# Reading a minibinder's interface with a MOSC domain

The binder covers a surface made of exposed strand edges, the hydrophobic side chains between them and the loops alongside. That surface belongs to our target, the MOSC domain of molybdenum cofactor sulfurase from Arabidopsis thaliana. The 84-residue minibinder meets it mainly with two strands and a helix.

Target sequence: CKLLRYSSSTSKDCLNRNKSPGLCRDLESNINFANEAQFLLISEESVADLNRRLEAKDEDYKRAHEKLNPHRFRPNLVISGGEPYGEDKWKTVKIGDNHFTSLGGCNRCQMINISNEAGLVKKSNEPLTTLASYRRVKGKILFGTLLRYEIDEKRQCWIGVGEEVNPD

Starting binder: SMRLDSMRFPAGAVVFSLRFRFYPAGRLVYGRVEVGFTERGRRERIVVRLPARTRREAERKVRALLAEIFRTEGSLADLLRRYQ

Co-folded model of the target and the binder:
Amino acid sequence: CKLLRYSSSTSKDCLNRNKSPGLCRDLESNINFANEAQFLLISEESVADLNRRLEAKDEDYKRAHEKLNPHRFRPNLVISGGEPYGEDKWKTVKIGDNHFTSLGGCNRCQMINISNEAGLVKKSNEPLTTLASYRRVKGKILFGTLLRYEIDEKRQCWIGVGEEVNPD
Amino acid sequence: SMRLDSMRFPAGAVVFSLRFRFYPAGRLVYGRVEVGFTERGRRERIVVRLPARTRREAERKVRALLAEIFRTEGSLADLLRRYQ
């Protein structure tokens, strides 16, 4: 499994015949990704909640690290205006005129501990260690929601900033 | 209410139109994707036609193109033109 470049806006970042399907977005095969074409959605409120947990855990962490930016998780879509982790329960979601089906939570690994700021590489045990304390489900550490775009030959609009987000 | 705060293609592209068609042609099925976007101050509309053996394969290729669009680091126009 190979990490793709940060500018990837999809949920599967690597292709490798030898990796288990569904192990972790950050290490999953690009072959599996290409077949499913997943979009990663991150909520500002979920990131804010994670930041609060990180800061409450350790005052030295707060002084040593800037707050996490949603882009740390390499999302395709960033939303706001909802409750923290509200996206966990979605079955479908409409963004403007575009329809998506939820494929469930995004499994995360140590790659999110690496800073993705331009030119700077910084490694730590966070935020994964903190996520593991409250986001672990059946051996996976879930943060962010994976969506499949529902192709519709009748639609001609694309997703734009400011579009309303409506889950069903 | 919830709103989309950000969505960006690499290199500053902003997509304003995305349209799909699937049609048979000879022994193949084509997935046709039309992308309208602004990039580096220019307004572009590019059509990509993806040949496949079946409708389902065409759909998979279209979804794969969408994934590639969302992960490209370079110009969206350059990416799409490689498929023409």

Every structure and outcome here is computed, so each verdict reflects a modelled interface and no laboratory measurement. Each mutant is compared with the parent sequence, meaning the best design so far. Swaps are always in the binder, and target residues are identified as such.

## 1. F20->I and R63->I

What do F20->I and R63->I do to affinity for the target?

Prediction: They leave it about unchanged, and the parent sequence stays.

On the helix, I63 removes a positive charge beside target R148 but gives up a hydrogen bond to the backbone of target Y149. On the second strand, I20 keeps phenylalanine's contact with target Y149 and loses target I151. The pose shifts, breaking R55's salt bridge to target E153, so gains and losses may cancel.

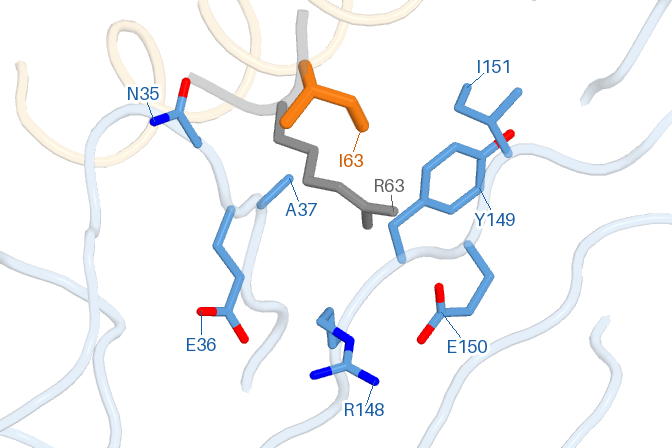
R63->I near target R148, Y149 and I151, with the old side chain gray, the new one orange and target residues blue. These views use one predicted model apiece and draw its polar contacts as dashes; only those that persist from model to model count as bonds in the text.

## 2. R63->W and A64->W

How would you summarise the binding consequence of R63->W with A64->W?

Prediction: Greatly reduced binding.

In the parent sequence, these helix positions rest against target R148, I151 and A34. With two tryptophans, the binder has no reliable placement. Their bulk may keep the helix from seating, though neither swap can be blamed alone.

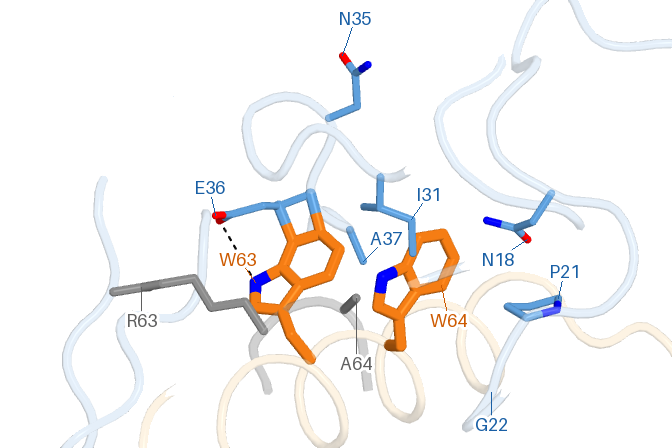
R63->W and A64->W with target I31, N35, E36 and A37.

## 3. F20->I and R21->D

After F20->I and R21->D, does binding go down?

Prediction: No, it goes up sharply, and this mutant becomes the parent sequence.

I20 still lies against target Y149. Next to it on the strand, D21 loses arginine's hydrogen bond to the backbone of target E153 and only grazes target R155, whose charge may suit an acid. The binder shifts, bringing R8 to target N76 and F9 to target F39. Since F20->I also appears in the neutral first mutant, R21->D or the combination plausibly matters.

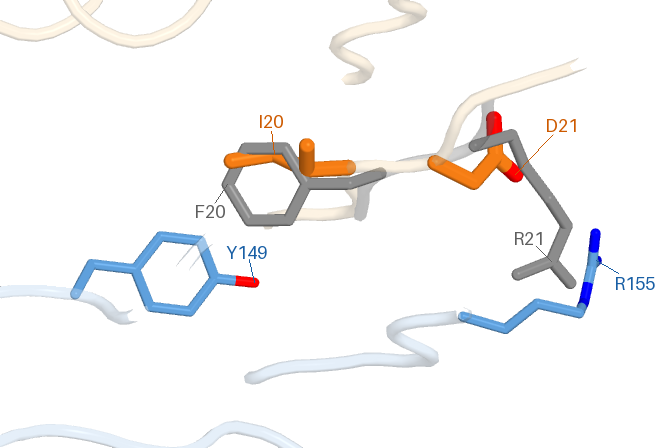
F20->I and R21->D with target Y149 and R155, the old binder laid onto the new pose.

## 4. L18->I and F70->L

Would L18->I with F70->L make a stronger or a weaker candidate?

Prediction: Weaker, it seems.

On the second strand, I18 preserves the backbone hydrogen bond to target I159. On the helix, L70 retains phenylalanine's contacts with target A37, Q38, F39 and N76, and adds target S8 and S9. Elsewhere, F9 leaves target F39 and V62 leaves target I151, so the cost may be indirect.

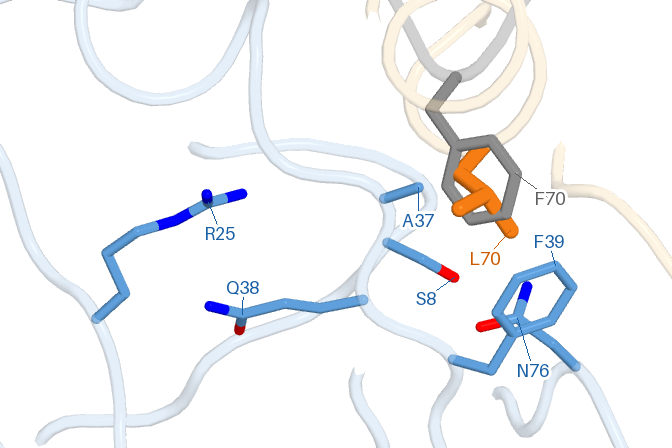
F70->L with target S8, A37, Q38, F39 and N76.

## 5. F9->L and R55->D

If we make F9->L and R55->D, do we lose affinity?

Prediction: No, affinity is roughly kept, though neither swap is carried forward.

L9, on the first strand, loses the ring's packing against target F39. On the helix, R55 only skims the target, whereas D55 sits against the like charge of target E153. Both changes look unfavorable, but new packing, including L4 against target V161, may compensate.

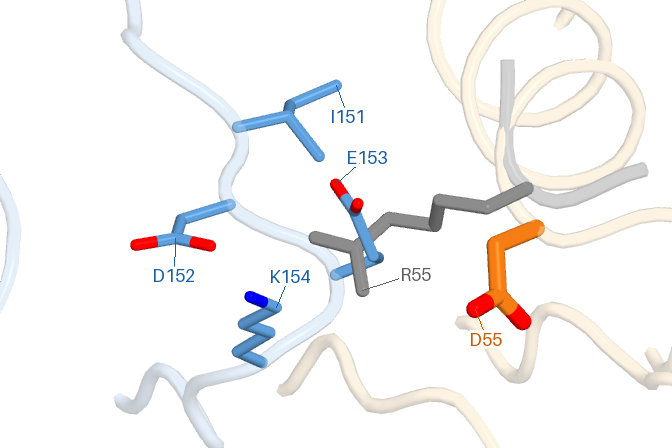
R55->D beside target I151, D152, E153 and K154.

## 6. R8->H and L18->M

True or false: the mutant with R8->H and L18->M binds less tightly than the parent sequence?

Prediction: True, it binds less tightly.

H8 keeps the first strand's backbone pairing with target N76 but loses a further hydrogen bond there. M18 pairs with target C157 instead of I159 and leans on target W158. The pose moves and the first strand loses packing on target L77 and V78, which may explain the decline.

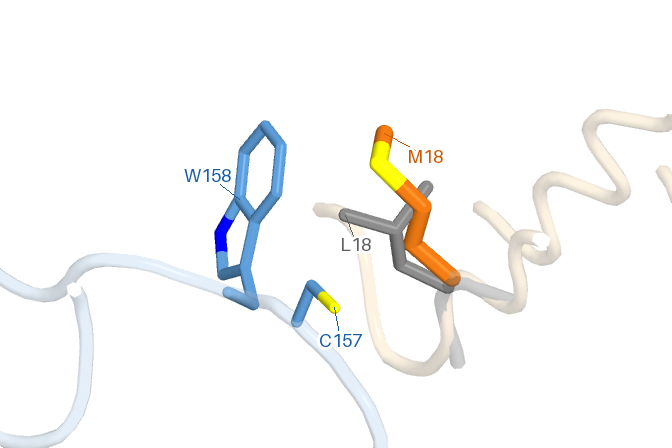
L18->M with target C157 and W158, the old binder laid onto the new pose.

## 7. D5->K and R71->K

What happens to affinity with D5->K and R71->K?

Prediction: It stays about the same, and so we keep the parent sequence.

On the first strand, K5 removes an acid from beside target E44 and trades a hydrogen bond to target S80 for packing. On the helix, K71 bonds to the backbone of target A34, where arginine bonds to target N35. Relieving repulsion ought to help, but this pair shows no net benefit.

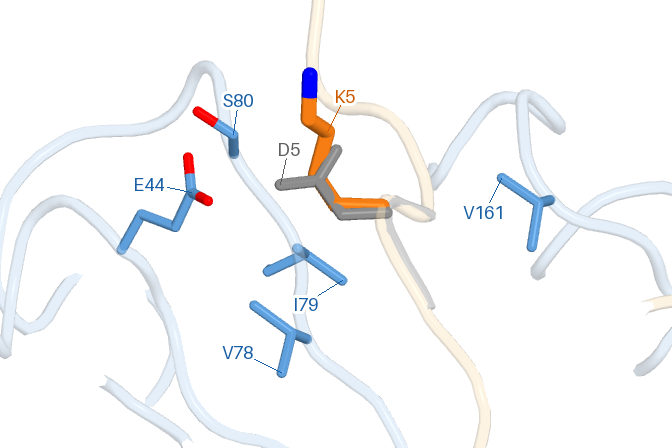
D5->K with target E44, V78, I79 and S80.

## 8. D5->V and F70->L

What is the consequence for binding of D5->V with F70->L?

Prediction: Enhanced binding, and both swaps enter the parent sequence.

V5 maintains backbone pairing with target V78, packs against target V78, I79 and S80, and removes the like charge near target E44. L70 touches the same residues as phenylalanine. Valine suits a strand, and F70->L also appears in the losing fourth mutant, so D5->V is the likelier contributor, although it is not isolated.

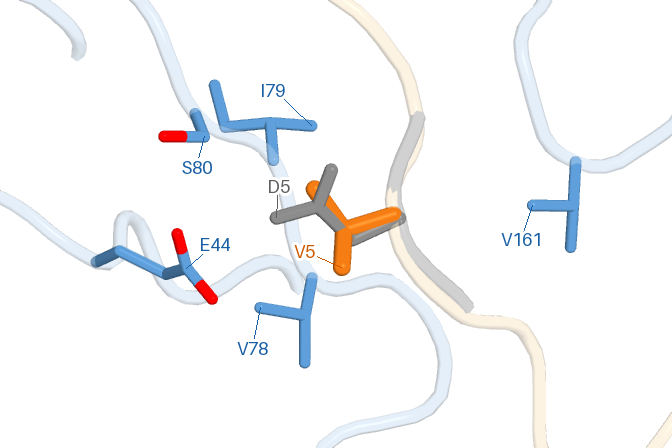
D5->V with target E44, V78, I79 and S80.

## 9. L18->Y and V62->F

Does binding fall after L18->Y and V62->F?

Prediction: Yes, it falls steeply.

In the parent sequence, L18 pairs with target I159 and the helix's V62 touches target I151. The mutant sits differently, with Y18 at target Y6 and K12, and F62 at target L23. One or both rings may be too large for the original arrangement.

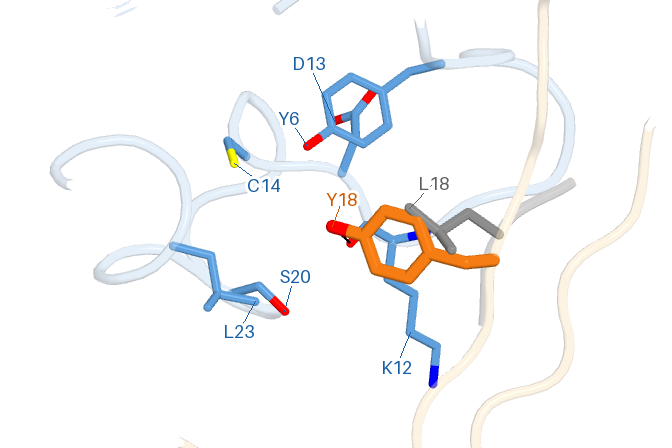
L18->Y with target Y6 and K12, the old binder laid onto the new pose.

## 10. R3->N and L18->W

Is the mutant with R3->N and L18->W a stronger or a weaker candidate?

Prediction: Much weaker, it seems.

On the first strand, N3 preserves arginine's hydrogen bonds to target S80 and G162. W18 reaches target F39, F100 and Y149, but its backbone pairing with target I159 passes to binder S17. The extra packing may come at the price of a distorted strand.

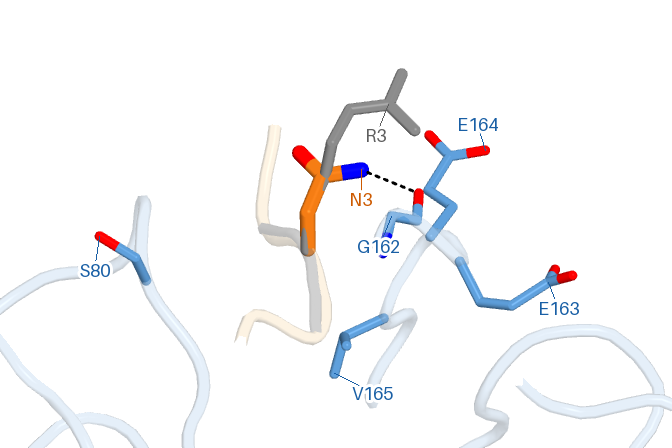
R3->N with target S80, G162 and E163.

## 11. L4->F and R19->H

Do L4->F and R19->H cost us affinity?

Prediction: Yes, affinity falls a long way.

On the first strand, F4 keeps leucine's contacts with target L77 and I95 and extends to target I159 and G160. H19, like arginine, rests on target W158. Binder M7 and L18 lose their packing and backbone pairing, respectively, with target I159, suggesting that the new phenyl ring crowds its neighbors.

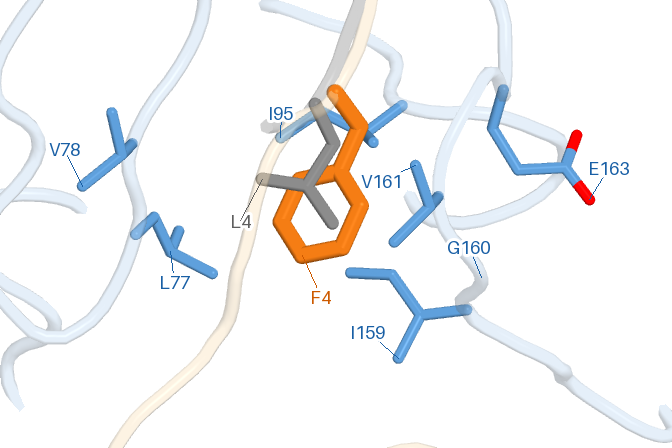
L4->F among target L77, I95, I159 and G160.

## 12. L18->I and R63->I

True or false: L18->I with R63->I loosens binding relative to the parent sequence?

Prediction: False; binding tightens, and both swaps are carried forward.

I18 retains backbone pairing with target I159, and F16 gains pairing with target V161. I63 exchanges arginine's hydrogen bond to target Y149 for broader packing across target N35, E36, Y149 and I151. Neither swap brings a gain in its earlier pairing, so their value apparently depends on the surrounding sequence.

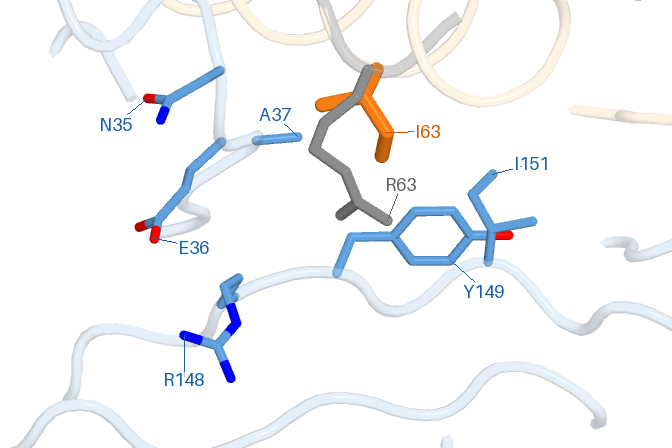
R63->I with target N35, E36, Y149 and I151.

## 13. L70->F and R71->Y

Can you tell what L70->F and R71->Y do to affinity?

Prediction: They lower it greatly.

F70 leaves target A37, Q38 and F39 for target R25 and F33. Y71 engages target I31, N32 and F33, where arginine has little contact, and L66 loses target A37. Phenylalanine fits at position 70 in earlier parent sequences, so the adjacent rings together may draw the helix out of place.

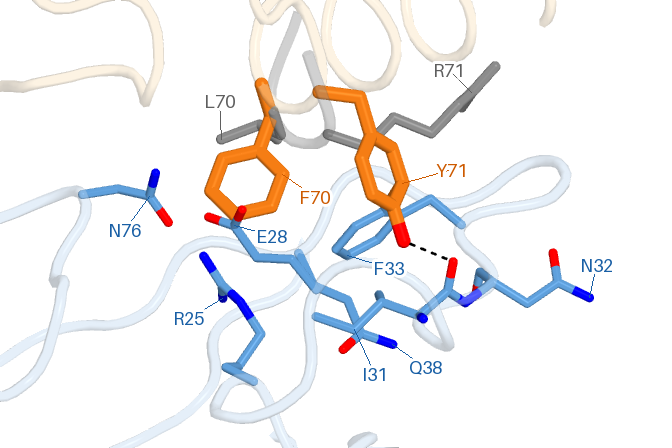
L70->F and R71->Y with target R25, I31, N32 and F33.

## 14. M2->P and S6->L

How do M2->P and S6->L affect binding?

Prediction: Slightly reduced binding.

In the opening loop, P2 keeps the backbone bond to target V165 but lacks methionine's reach to target W90 and P167. L6 adds packing to serine's backbone pairing with target V78. That gain may partly offset the lost loop contacts and I18's lost pairing with target I159.

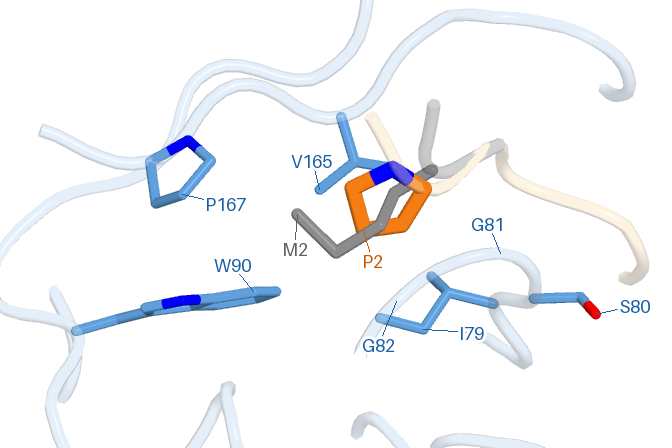
M2->P with target G81, G82, W90, V165 and P167.

## 15. M2->T and L4->F

With M2->T and L4->F, is binding going down?

Prediction: Yes, it goes down.

T2 gains a hydrogen bond to the backbone of target G82 but, like proline, misses target W90 and P167. F4 again extends beyond leucine's contacts to target I159 and G160. Lost hydrophobic packing and crowding could both contribute.

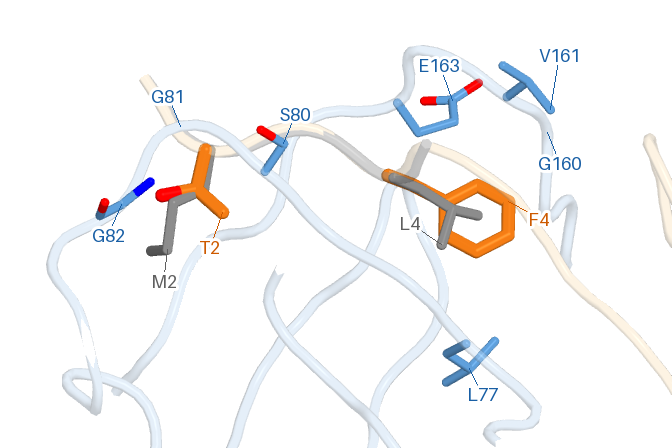
M2->T and L4->F with target L77, G82, G160 and V161.

## 16. F16->H and S17->L

Should we expect a stronger or a weaker candidate from F16->H and S17->L?

Prediction: Neither; it seems equivalent, and the parent sequence stays.

On the second strand, H16 loses backbone pairing with target V161, while L17 rests on target W158 as serine does. I18 gains packing on target I159 and F22 gains a hydrogen bond to target R155, perhaps balancing the loss.

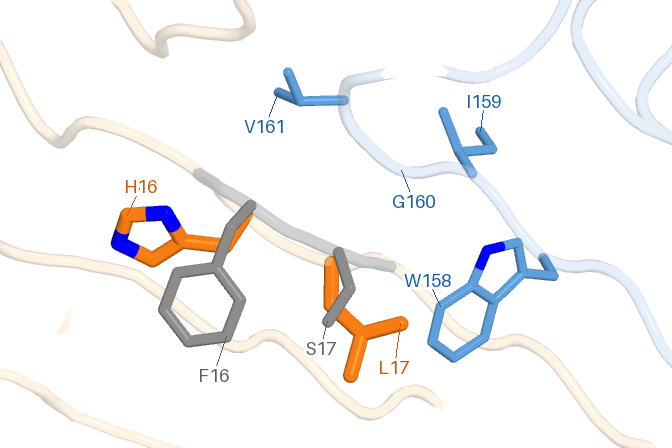
F16->H and S17->L along target W158, I159, G160 and V161.

## 17. I63->S and R71->Q

If we introduce I63->S and R71->Q, is affinity lost?

Prediction: Yes, it falls sharply.

Small, polar S63 only brushes target N35, E36 and I151, which isoleucine covers along with target Y149. Q71 gains packing on target I31, N32 and F33. Lost packing at position 63 is a plausible cause, although glutamine may contribute.

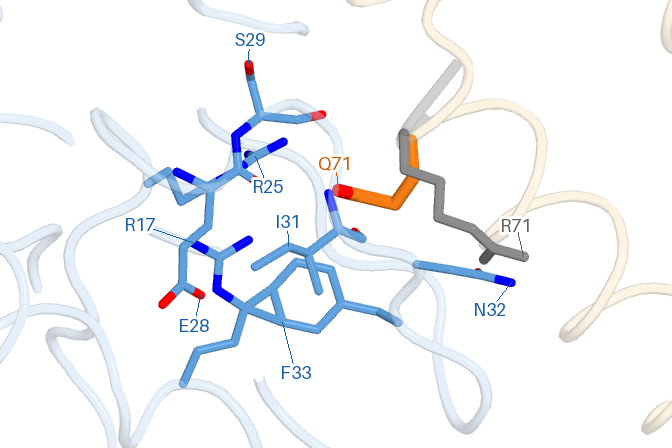
R71->Q with target I31, N32 and F33.

## 18. L4->Y and I18->V

True or false: L4->Y with I18->V binds less tightly than the parent sequence?

Prediction: True, its hold is weaker.

Y4 keeps leucine's contacts and, like phenylalanine, spreads to target I159 and G160. V18 preserves pairing with target I159, but F16 loses its pairing with target V161. A ring at position 4 may again disturb the neighboring strand.

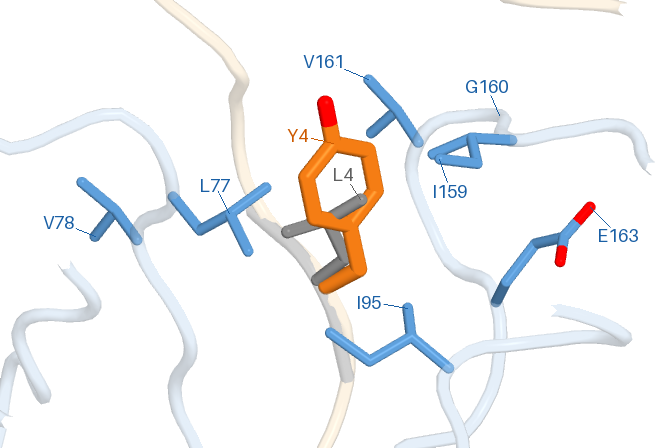
L4->Y among target L77, I95, I159 and V161.

## 19. M7->V and E44->Y

What effect do M7->V and E44->Y have on affinity?

Prediction: They leave it about unchanged, and neither is kept.

On the first strand, V7 holds target L77 but loses methionine's reach to target I159 and G160. Binder position 44, on the fourth strand, makes no lasting target contact with either side chain. New packing by I18 on target I159 may compensate for the shorter V7.

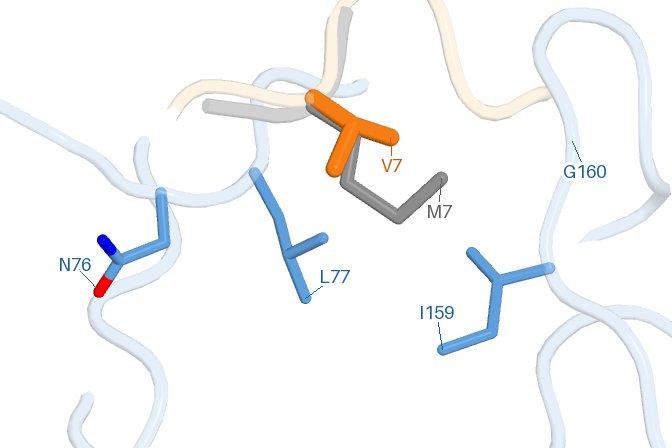
M7->V with target N76, L77, I159 and G160.

## What the target wants

The best design overall is mutant 12, predicted to bind far better than the start. It carries D5->V, L18->I, F20->I, R21->D, R63->I and F70->L.

Final binder: SMRLVSMRFPAGAVVFSIRIDFYPAGRLVYGRVEVGFTERGRRERIVVRLPARTRREAERKVIALLAEILRTEGSLADLLRRYQ

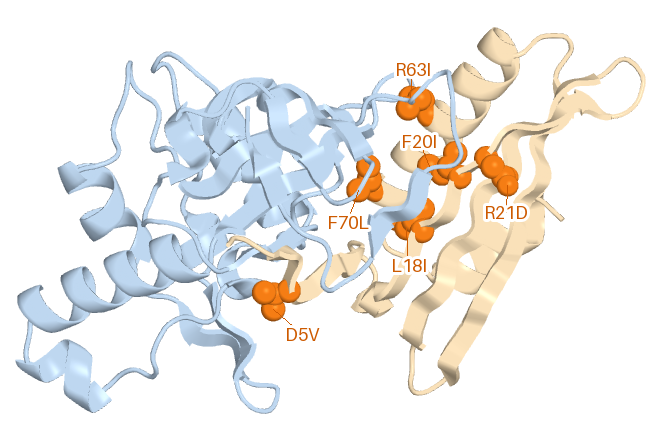
The final complex, with the target pale blue, the binder pale orange and side chains that differ from the start as orange spheres.

The predictions favor a binder that pairs its backbone with the target along both strands: the first with target N76, V78 and S80, and the second with target C157, I159 and V161. Around that framework they favor long, hydrophobic M2 reaching target W90 and P167, aliphatic L4 against target L77 and I95, and uncharged V5 against target V78 and I79. On the second strand they favor compact I18, with I20 against target Y149 and D21 beside it.

On the helix, the preferred side chains are medium-sized and hydrophobic, with I63 against target Y149 and I151 and L70 against target A37, Q38 and F39. Binder positions 7, 9, 16, 17 and 55 appear more tolerant.

The predictions disfavor aromatic rings at positions 4 and 18, adjacent bulky rings at 63 and 64 or at 70 and 71, and a small polar residue at 63. Because every swap comes with a partner, these preferences are inferences. Together they favor side chains that fill the available space while leaving the backbone pairing intact.